# Recognizing charged and nonpolar surfaces on a BrnT family toxin

This site on a bacterial BrnT family toxin poses two chemical problems at once. A helix rich in lysine, arginine and glutamate needs partners that compensate its charges, while neighboring strands offer nonpolar side chains and backbone groups that require a close fit. The binder is an antibody Fv. All structures here are modeled, so every effect on binding is a prediction rather than a measurement.

Target sequence: MKFVWDEHKNQINIKKHGVSFDEAKEVFDGSPLVYFDVDSSLNEDRYIAIGFSGARLLAVAFVNRDAGTTRIISARKALKSEEKRYGRGY

Starting Fv: VH: QVHLQQSGAELLRPGTSVKMSCKASGYTGPLAVFGWTKQRPGHGLEWIGDILPKYDDINYNEKFKGKATLTADKSSSTAYMQFSSLTSEDSAIYYCARESPPEGGRPYGDYWGQGTSVTVSS VL: DIILTQDELSNPVTSGESVSISCRSSKSLMLSEWNTLLNWFLQRPGQSPQLLIYLASKRASGVSDRFSGSGSGTDFTLEISRVKAEDVGVYYCQQALEIPLTFGGGTKLEIK

Predicted complex (target, then binder):
Amino acid sequence: MKFVWDEHKNQINIKKHGVSFDEAKEVFDGSPLVYFDVDSSLNEDRYIAIGFSGARLLAVAFVNRDAGTTRIISARKALKSEEKRYGRGY
Amino acid sequence: QVHLQQSGAELLRPGTSVKMSCKASGYTGPLAVFGWTKQRPGHGLEWIGDILPKYDDINYNEKFKGKATLTADKSSSTAYMQFSSLTSEDSAIYYCARESPPEGGRPYGDYWGQGTSVTVSS
Amino acid sequence: DIILTQDELSNPVTSGESVSISCRSSKSLMLSEWNTLLNWFLQRPGQSPQLLIYLASKRASGVSDRFSGSGSGTDFTLEISRVKAEDVGVYYCQQALEIPLTFGGGTKLEIK
Repeated sequence: MKFVWDEHKNQINIKKHGVSFDEAKEVFDGSPLVYFDVDSSLNEDRYIAIGFSGARLLAVAFVNRDAGTTRIISARKALKSEEKRYGRGY
Repeated sequence: QVHLQQSGAELLRPGTSVKMSCKASGYTGPLAVFGWTKQRPGHGLEWIGDILPKYDDINYNEKFKGKATLTADKSSSTAYMQFSSLTSEDSAIYYCARESPPEGGRPYGDYWGQGTSVTVSS
Repeated sequence: DIILTQDELSNPVTSGESVSISCRSSKSLMLSEWNTLLNWFLQRPGQSPQLLIYLASKRASGVSDRFSGSGSGTDFTLEISRVKAEDVGVYYCQQALEIPLTFGGGTKLEIK
């Protein structure tokens, strides 16, 4: 899987959430729970991946692009509801 | 490595209740979910419900609501299931299992207890 | 409730053969293109169930590469290559898409 992102957005994300997009891509090394993000899918289909980056659980917003490229939009620590969903897998 | 040790076999009278336990040893992670499954000969496997002890968050199969009560003791890493108003239909083997993926992005591993045999005398 | 249907094996299984076990779901189990929430378990005689395959196609830790899962949406297959005596037991599929979680009726594997 190939990753791309806007470096300016990465710096904003680090400041706002304490998560870099380099850390966020580690979520995809495991078995993340991935679902369609209805609230954010306006002009392109957006997804949320919930998974671990080492010891902490993250929620990573992303879009798929052609040729198997994944664009990271934002990343943050998982919310309580997302932790519950991930723990169950449903 | 995780190990799930369940409480011993029970022989019970109709109309009584039983509380069985499932103690986890080894690393289970903060998001471990413990599920309970019933097995009777000829009836296959039936999911009863699960509990996420971190948040005391419980889901039940509607079929078992009012019959089963799931609890957990976080300090002892032990999950419990209590059945009330026992009938002969409750005679079965009851399994606990860990239903969540391992913490740290490792491949999902599933761990099952050895089962608790419950016999309700008619 | 999501109903999972498993067929009985129609042919005798000889040690060393390959066998396919089917599971059909009354509803698509695809949550996303990354997550299809179908698991496979083996219950050997007198033992607890053991997870073999999760997310339709991923082998659980310590499971032989003789086991592989495939399928999408509603139709799933567990493939067992070079069947051994230790593979005897009942194979269950299970959906984890919605509550109540449900199991298929099981497919018994015997060696002749």

H: and L: mark the heavy and light chains, each numbered sequentially; residues without a prefix belong to the target. At the outset, CDR-H2 faces helix residues K80, E83, K84 and R88, CDR-L1 lies along P32 to V34, and CDR-L3 meets the terminal Y90. Each mutant is built on and compared with the reference, the best design so far.

## H:Y55->L/H:S100->Y

Predicted binding is weaker for this mutant. In CDR-H2, leucine still lies against K80, E83 and K84 but cannot make tyrosine's hydrogen bond to E83. In CDR-H3, H:Y100 loses serine's contact with G87. Either loss could matter.

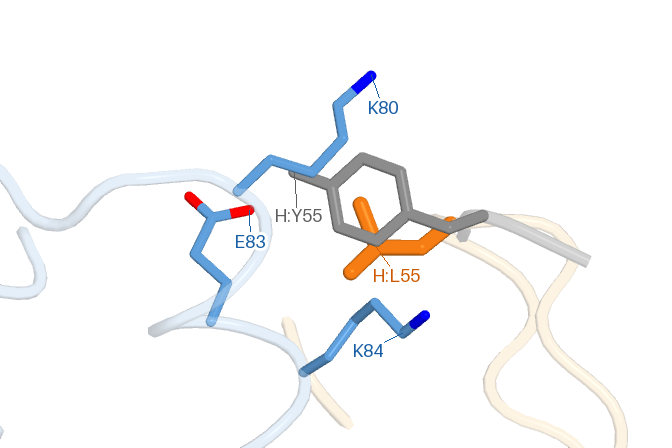
H:Y55->L beside K80, E83 and K84, with the old side chain gray, the new one orange and target residues blue. In every panel, a dashed line is a polar contact in that particular model; the text goes by what most predictions agree on, which may be fewer bonds.

## H:G29->S

This CDR-H1 replacement makes predicted binding much stronger, and the mutant becomes the reference. Neither residue touches the target steadily. Elsewhere, H:P102 gains S31 and L:L31 gains Y35, while H:V33 and H:S100 lose their helix contacts. Serine may restrict the loop's flexibility, but the contacts give no clear explanation.

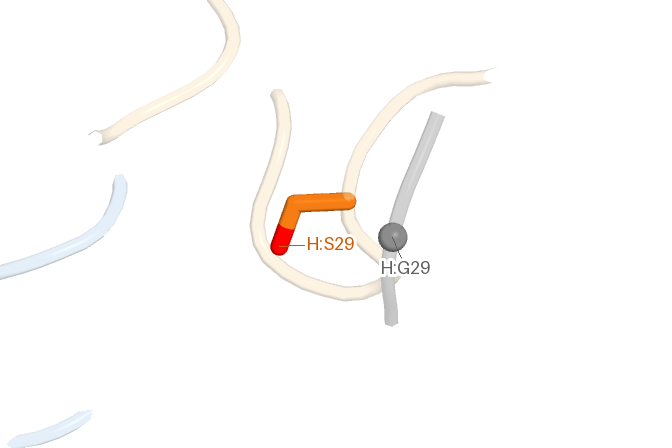
H:G29->S, with no target residue near enough to draw.

## H:I51->Q/H:L52->Y/H:N59->E/L:L31->M

Together these give much weaker predicted binding. In CDR-H2, H:Q51 remains peripheral and H:Y52 adds a hydrogen bond to the E83 backbone, but H:E59 loses asparagine's hydrogen bond to Y90. L:M31 keeps L33 and lets go of Y35. CDR-H3 also sheds contacts, so the cost may be spread widely.

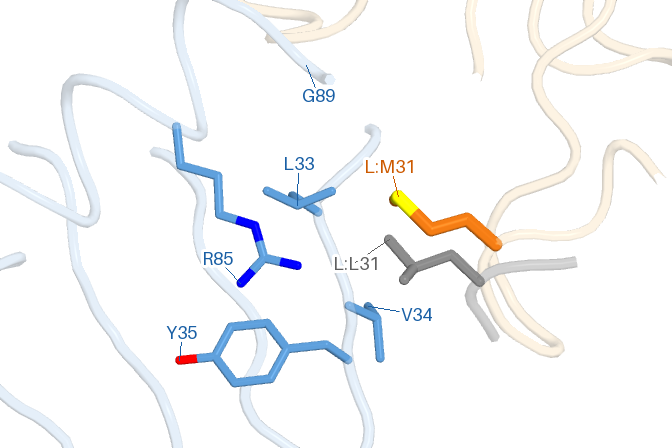
L:L31->M with L33, V34, Y35, R85 and G89.

## H:E103->L/L:W34->L/L:L37->W/L:A96->M

Predicted binding becomes much weaker. In CDR-L1, the broad ring of L:W34 covers V34, F62 and N64, whereas leucine reaches only V34, a plausible cost. L:W37 gains L33 and G89, H:L103 retains F52, and L:M96 only grazes the target.

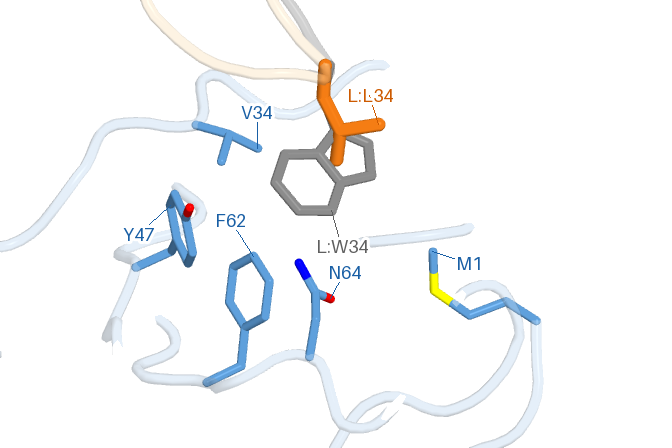
L:W34->L with M1, V34, Y47, F62 and N64.

## H:P107->T/L:E33->Q

The pair leaves predicted binding much weaker. H:107 makes no lasting contact before or after, and L:33 only brushes N64. H:P102 loses S31, so removing a rigid proline may unsettle CDR-H3, though the direct contacts explain little.

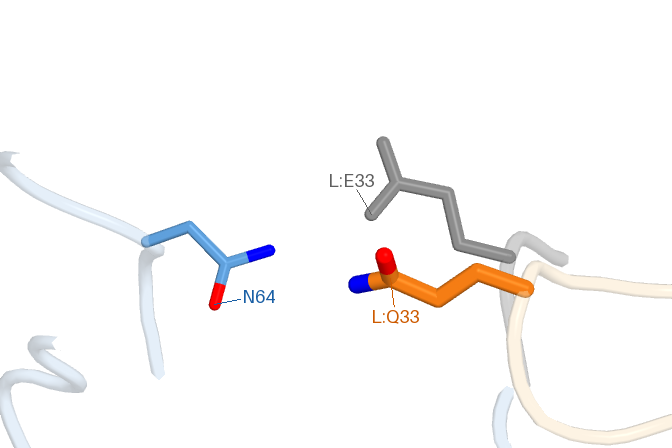
L:E33->Q beside N64.

## H:I58->V/H:E103->D/H:G104->P/L:S32->Y

Much weaker binding is predicted here. The small L:S32 rests on V34 and hydrogen-bonds to its backbone; tyrosine gives up both interactions and lies on Y35 and F36, perhaps a poor exchange. H:D103 keeps F52, H:P104 joins it there, and H:V58 stays marginal.

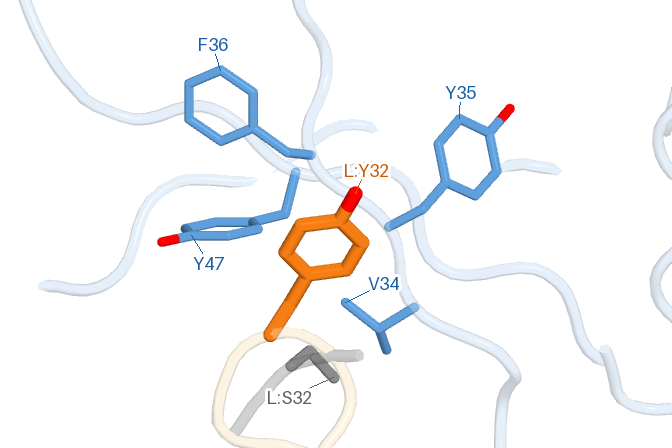
L:S32->Y with V34, Y35, F36 and Y47.

## H:G109->Q

With this lone CDR-H3 replacement, predicted binding is weaker. Neither residue holds a target contact, so the interface offers no explanation.

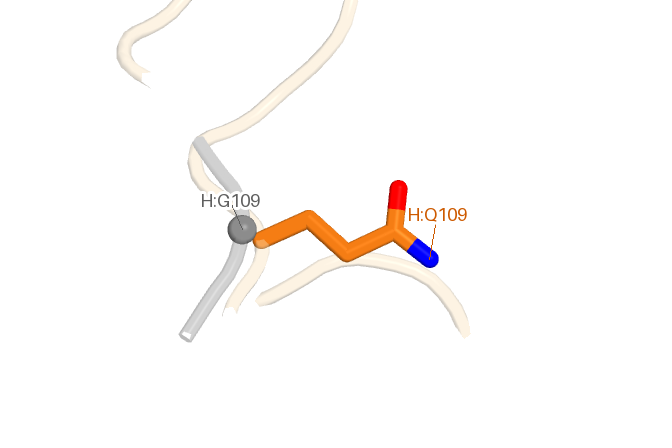
H:G109->Q, with no target residue within drawing range.

## H:G109->Q/H:D110->Y/L:E33->Q/L:L37->F

Predicted binding is stronger, and all four replacements enter the reference. In CDR-L1, L:F37 settles against L33 and G89, where leucine made no firm contact. Both heavy-chain positions stay off the target, and L:Q33 still skims N64. The ring is a plausible contributor, but it is not tested alone, and tryptophan made the same contacts in a losing mutant. H:G109->Q, unfavorable by itself, can evidently be part of a favorable combination.

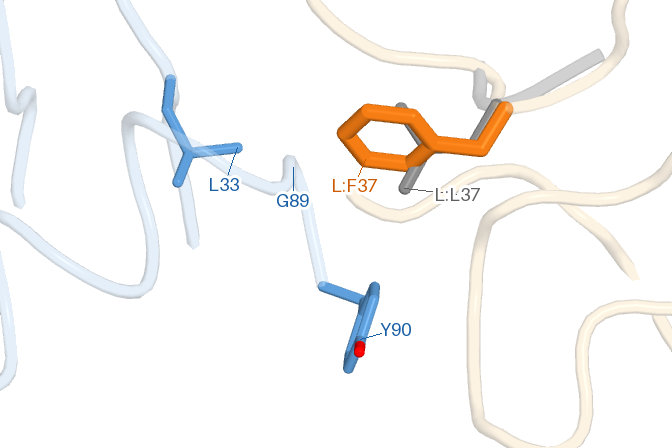
L:L37->F with L33, G89 and Y90.

## L:N35->I

This single CDR-L1 replacement yields much weaker predicted binding. Asparagine hydrogen-bonds to the backbone of P32 and V34 and leans on L33; isoleucine hardly reaches any of them. Although the target's side chains here are nonpolar, its backbone apparently needs a polar partner.

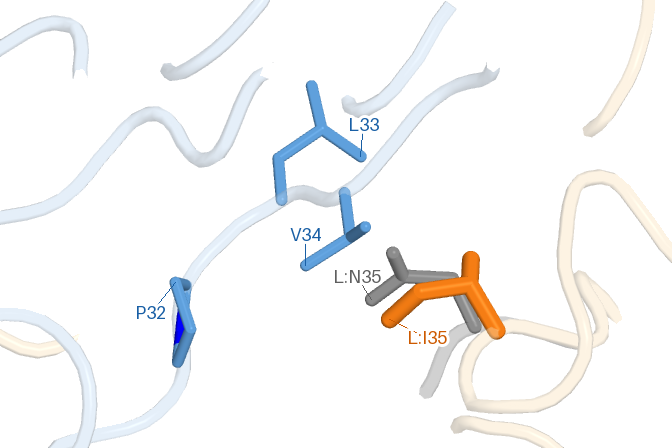
L:N35->I with P32, L33 and V34.

## H:Y55->D

Aspartate makes predicted binding much weaker. It forms a salt bridge with K84 but abandons K80 and E83, including tyrosine's hydrogen bond. Meanwhile H:D57 loses its own bridge to K84, suggesting that the new charge takes over an existing partner instead of adding one.

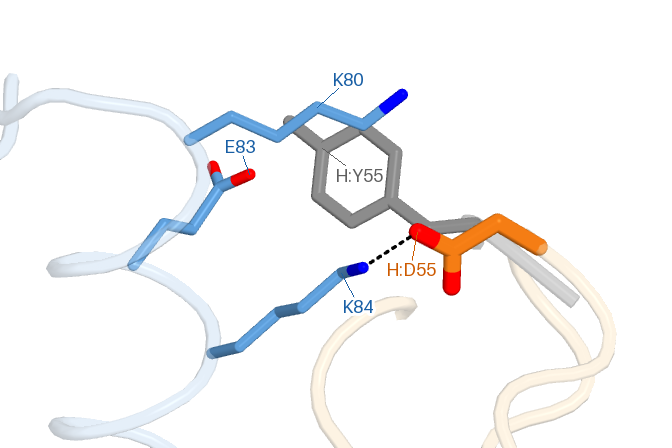
H:Y55->D with K80, E83 and K84.

## L:E98->L/L:I99->V

For this CDR-L3 pair, predicted binding is weaker. L:L98 loses glutamate's faint touch on Y90, while L:V99 still meets the ring. Valine's smaller surface may cover it less well, but the two effects cannot be separated.

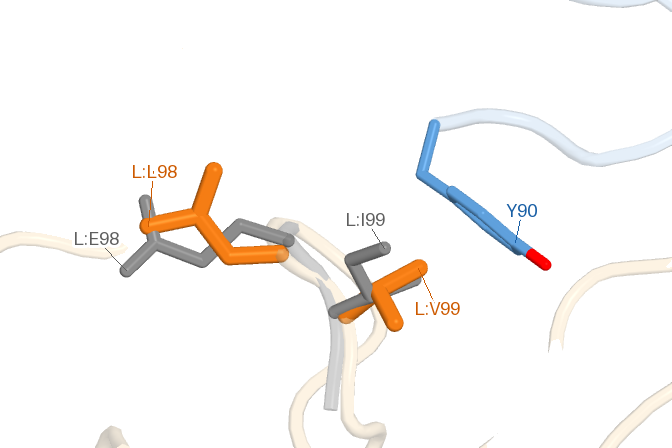
L:E98->L/L:I99->V beside Y90.

## H:P102->K/L:W34->T

The mutant's predicted binding is much weaker. H:K102 keeps the backbone hydrogen bond to Y86 and shifts from S31 to G30. L:T34 retains V34 but loses F62, and neighboring L:S32 releases V34. Shrinking the tryptophan again accompanies a large loss, though again with other changes present.

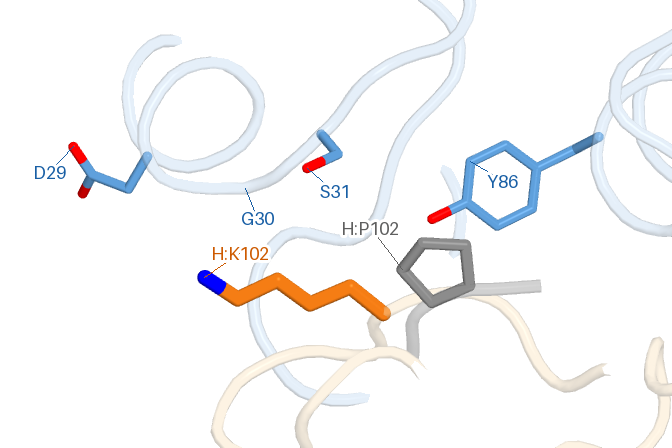
H:P102->K with D29, G30, S31 and Y86.

## H:L52->I

Predicted binding is essentially unchanged, and the reference keeps leucine. Isoleucine preserves the K84 contact and adds R88. Either isomer seems suited to the hydrocarbon stems of these basic side chains, and extra contact brings no clear benefit.

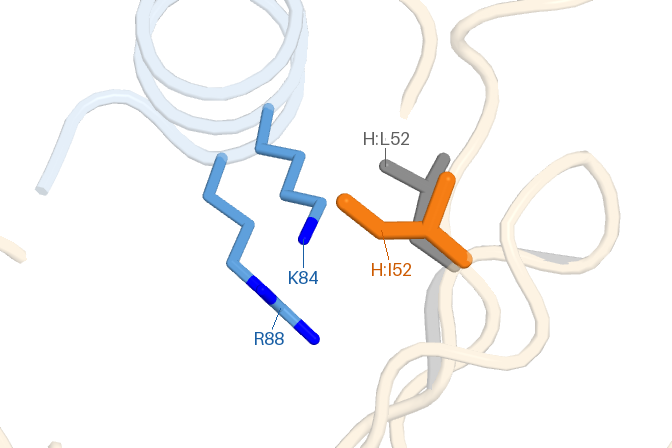
H:L52->I with K84 and R88.

## H:D57->N/L:F37->I/L:A96->H/L:I99->L

These replacements lead to much weaker predicted binding. Neutral H:N57 still hydrogen-bonds to R88 but forfeits aspartate's salt bridges to K84 and R88. L:I37 withdraws from L33, and L:L99 from Y90. L:H96 gains Y90 and a hydrogen bond to the R88 backbone, evidently too little to compensate.

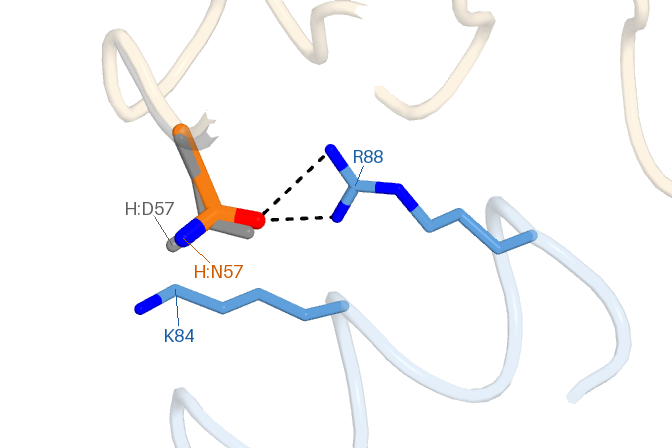
H:D57->N with K84 and R88.

## H:Y55->R

With arginine, predicted binding is much weaker. The side chain contacts only K80, bringing like charges together and losing the hydrogen bond to E83. Alongside the leucine and aspartate mutants, this suggests that the position needs tyrosine's combination of a broad neutral face and a hydroxyl.

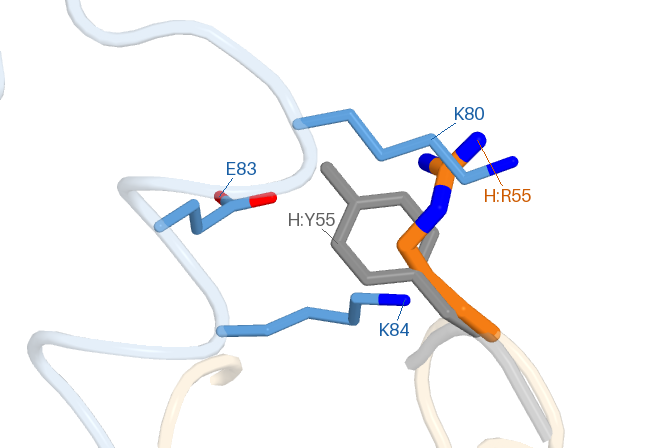
H:Y55->R with K80, E83 and K84.

## H:L31->H/H:D50->T/L:S32->R/L:L97->S

Predicted binding is much weaker, and the modeled complex is too uncertain to assign new contacts. In the reference, H:L31 rests on E83, H:D50 pairs with R88 and hydrogen-bonds to Y90, L:S32 holds the V34 backbone, and L:L97 is peripheral. Removing two polar anchors could be responsible.

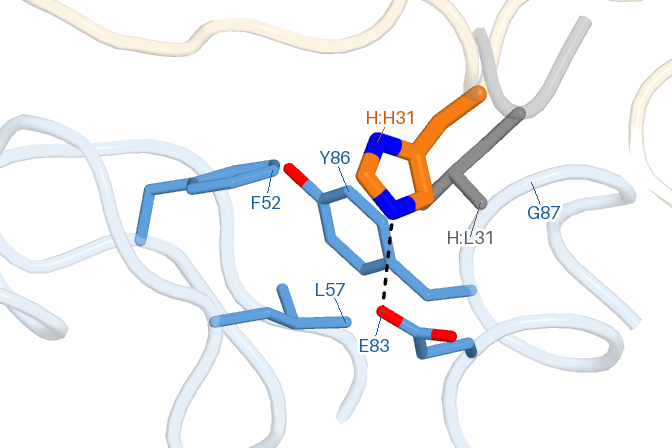
H:L31->H with F52, L57, E83, Y86 and G87.

## H:P102->W/L:A96->G

Stronger binding is predicted, and both replacements pass into the reference. In CDR-H3, tryptophan keeps proline's S31 contact and backbone hydrogen bond to Y86 while extending over G30 and F52. L:G96, like alanine, only grazes G89 and Y90, although H:N59 now lies against Y90. The added aromatic surface is a likely contributor, but glycine may share the credit.

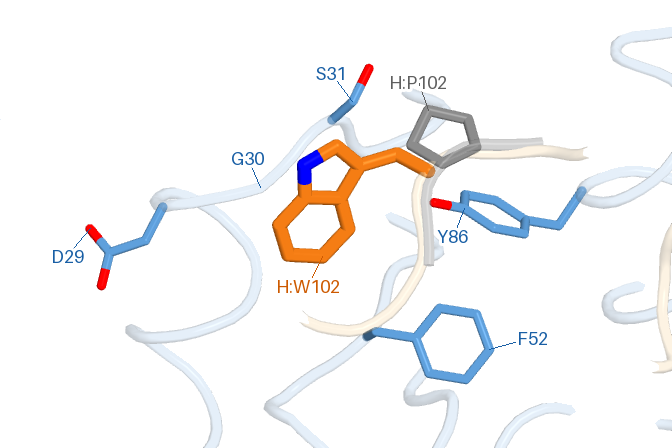
H:P102->W with D29, G30, S31, F52 and Y86.

## L:I99->W

Tryptophan in this CDR-L3 position gives much weaker predicted binding. It loses isoleucine's contact with Y90, and H:N59 no longer packs against that ring either. The larger side chain probably fits poorly around the terminal tyrosine.

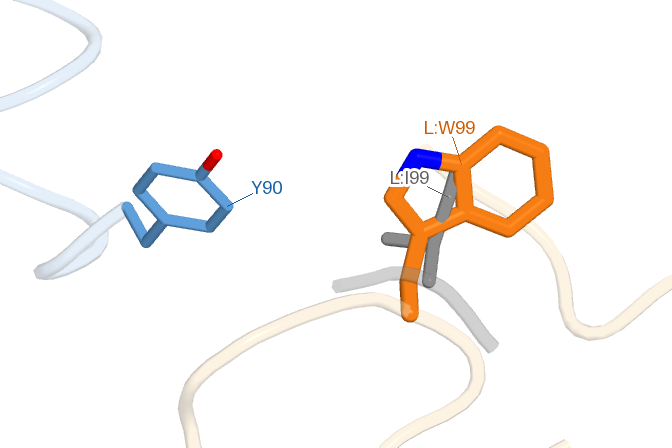
L:I99->W beside Y90.

## What the site asks of a binder

The best design carries H:G29->S/H:P102->W/H:G109->Q/H:D110->Y/L:E33->Q/L:L37->F/L:A96->G. Its modeled interface is confident, and its predicted binding is much stronger than that of the starting Fv.

Final Fv: VH: QVHLQQSGAELLRPGTSVKMSCKASGYTSPLAVFGWTKQRPGHGLEWIGDILPKYDDINYNEKFKGKATLTADKSSSTAYMQFSSLTSEDSAIYYCARESPWEGGRPYQYYWGQGTSVTVSS VL: DIILTQDELSNPVTSGESVSISCRSSKSLMLSQWNTFLNWFLQRPGQSPQLLIYLASKRASGVSDRFSGSGSGTDFTLEISRVKAEDVGVYYCQQGLEIPLTFGGGTKLEIK

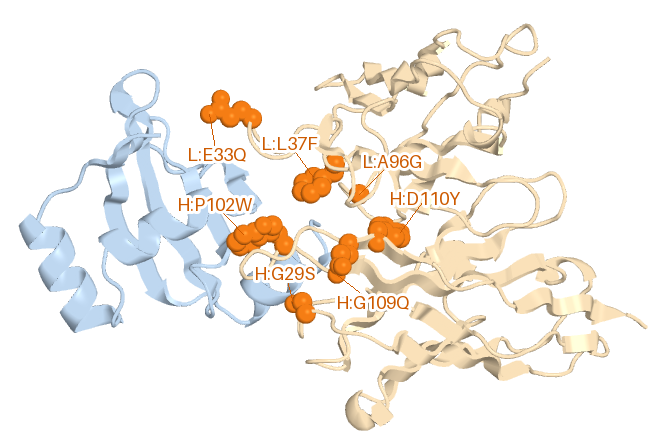
The final complex, with the target pale blue, the binder pale orange and side chains that differ from the start as orange spheres.

Along the helix, the predictions favor acidic H:D50 and H:D57 facing R88 and K84, H:K54 opposite E83, leucine or isoleucine at H:52, and tyrosine at H:55. Along the strand, they favor small polar partners for the backbone, L:N35 and L:S32. The best design also places aromatic rings at L:34 over V34 and F62, at L:37 against L33, and at H:102 against F52, while L:I99, L:L101 and H:N59 surround Y90. Serine is preferred to glycine at H:29 despite making no steady contact.

Single replacements argue most clearly against a charge at H:55, a nonpolar residue at L:35 and a bulky ring at L:99. With less certainty, the combined mutants also argue against shrinking L:W34, enlarging L:S32 or neutralizing the CDR-H2 aspartates.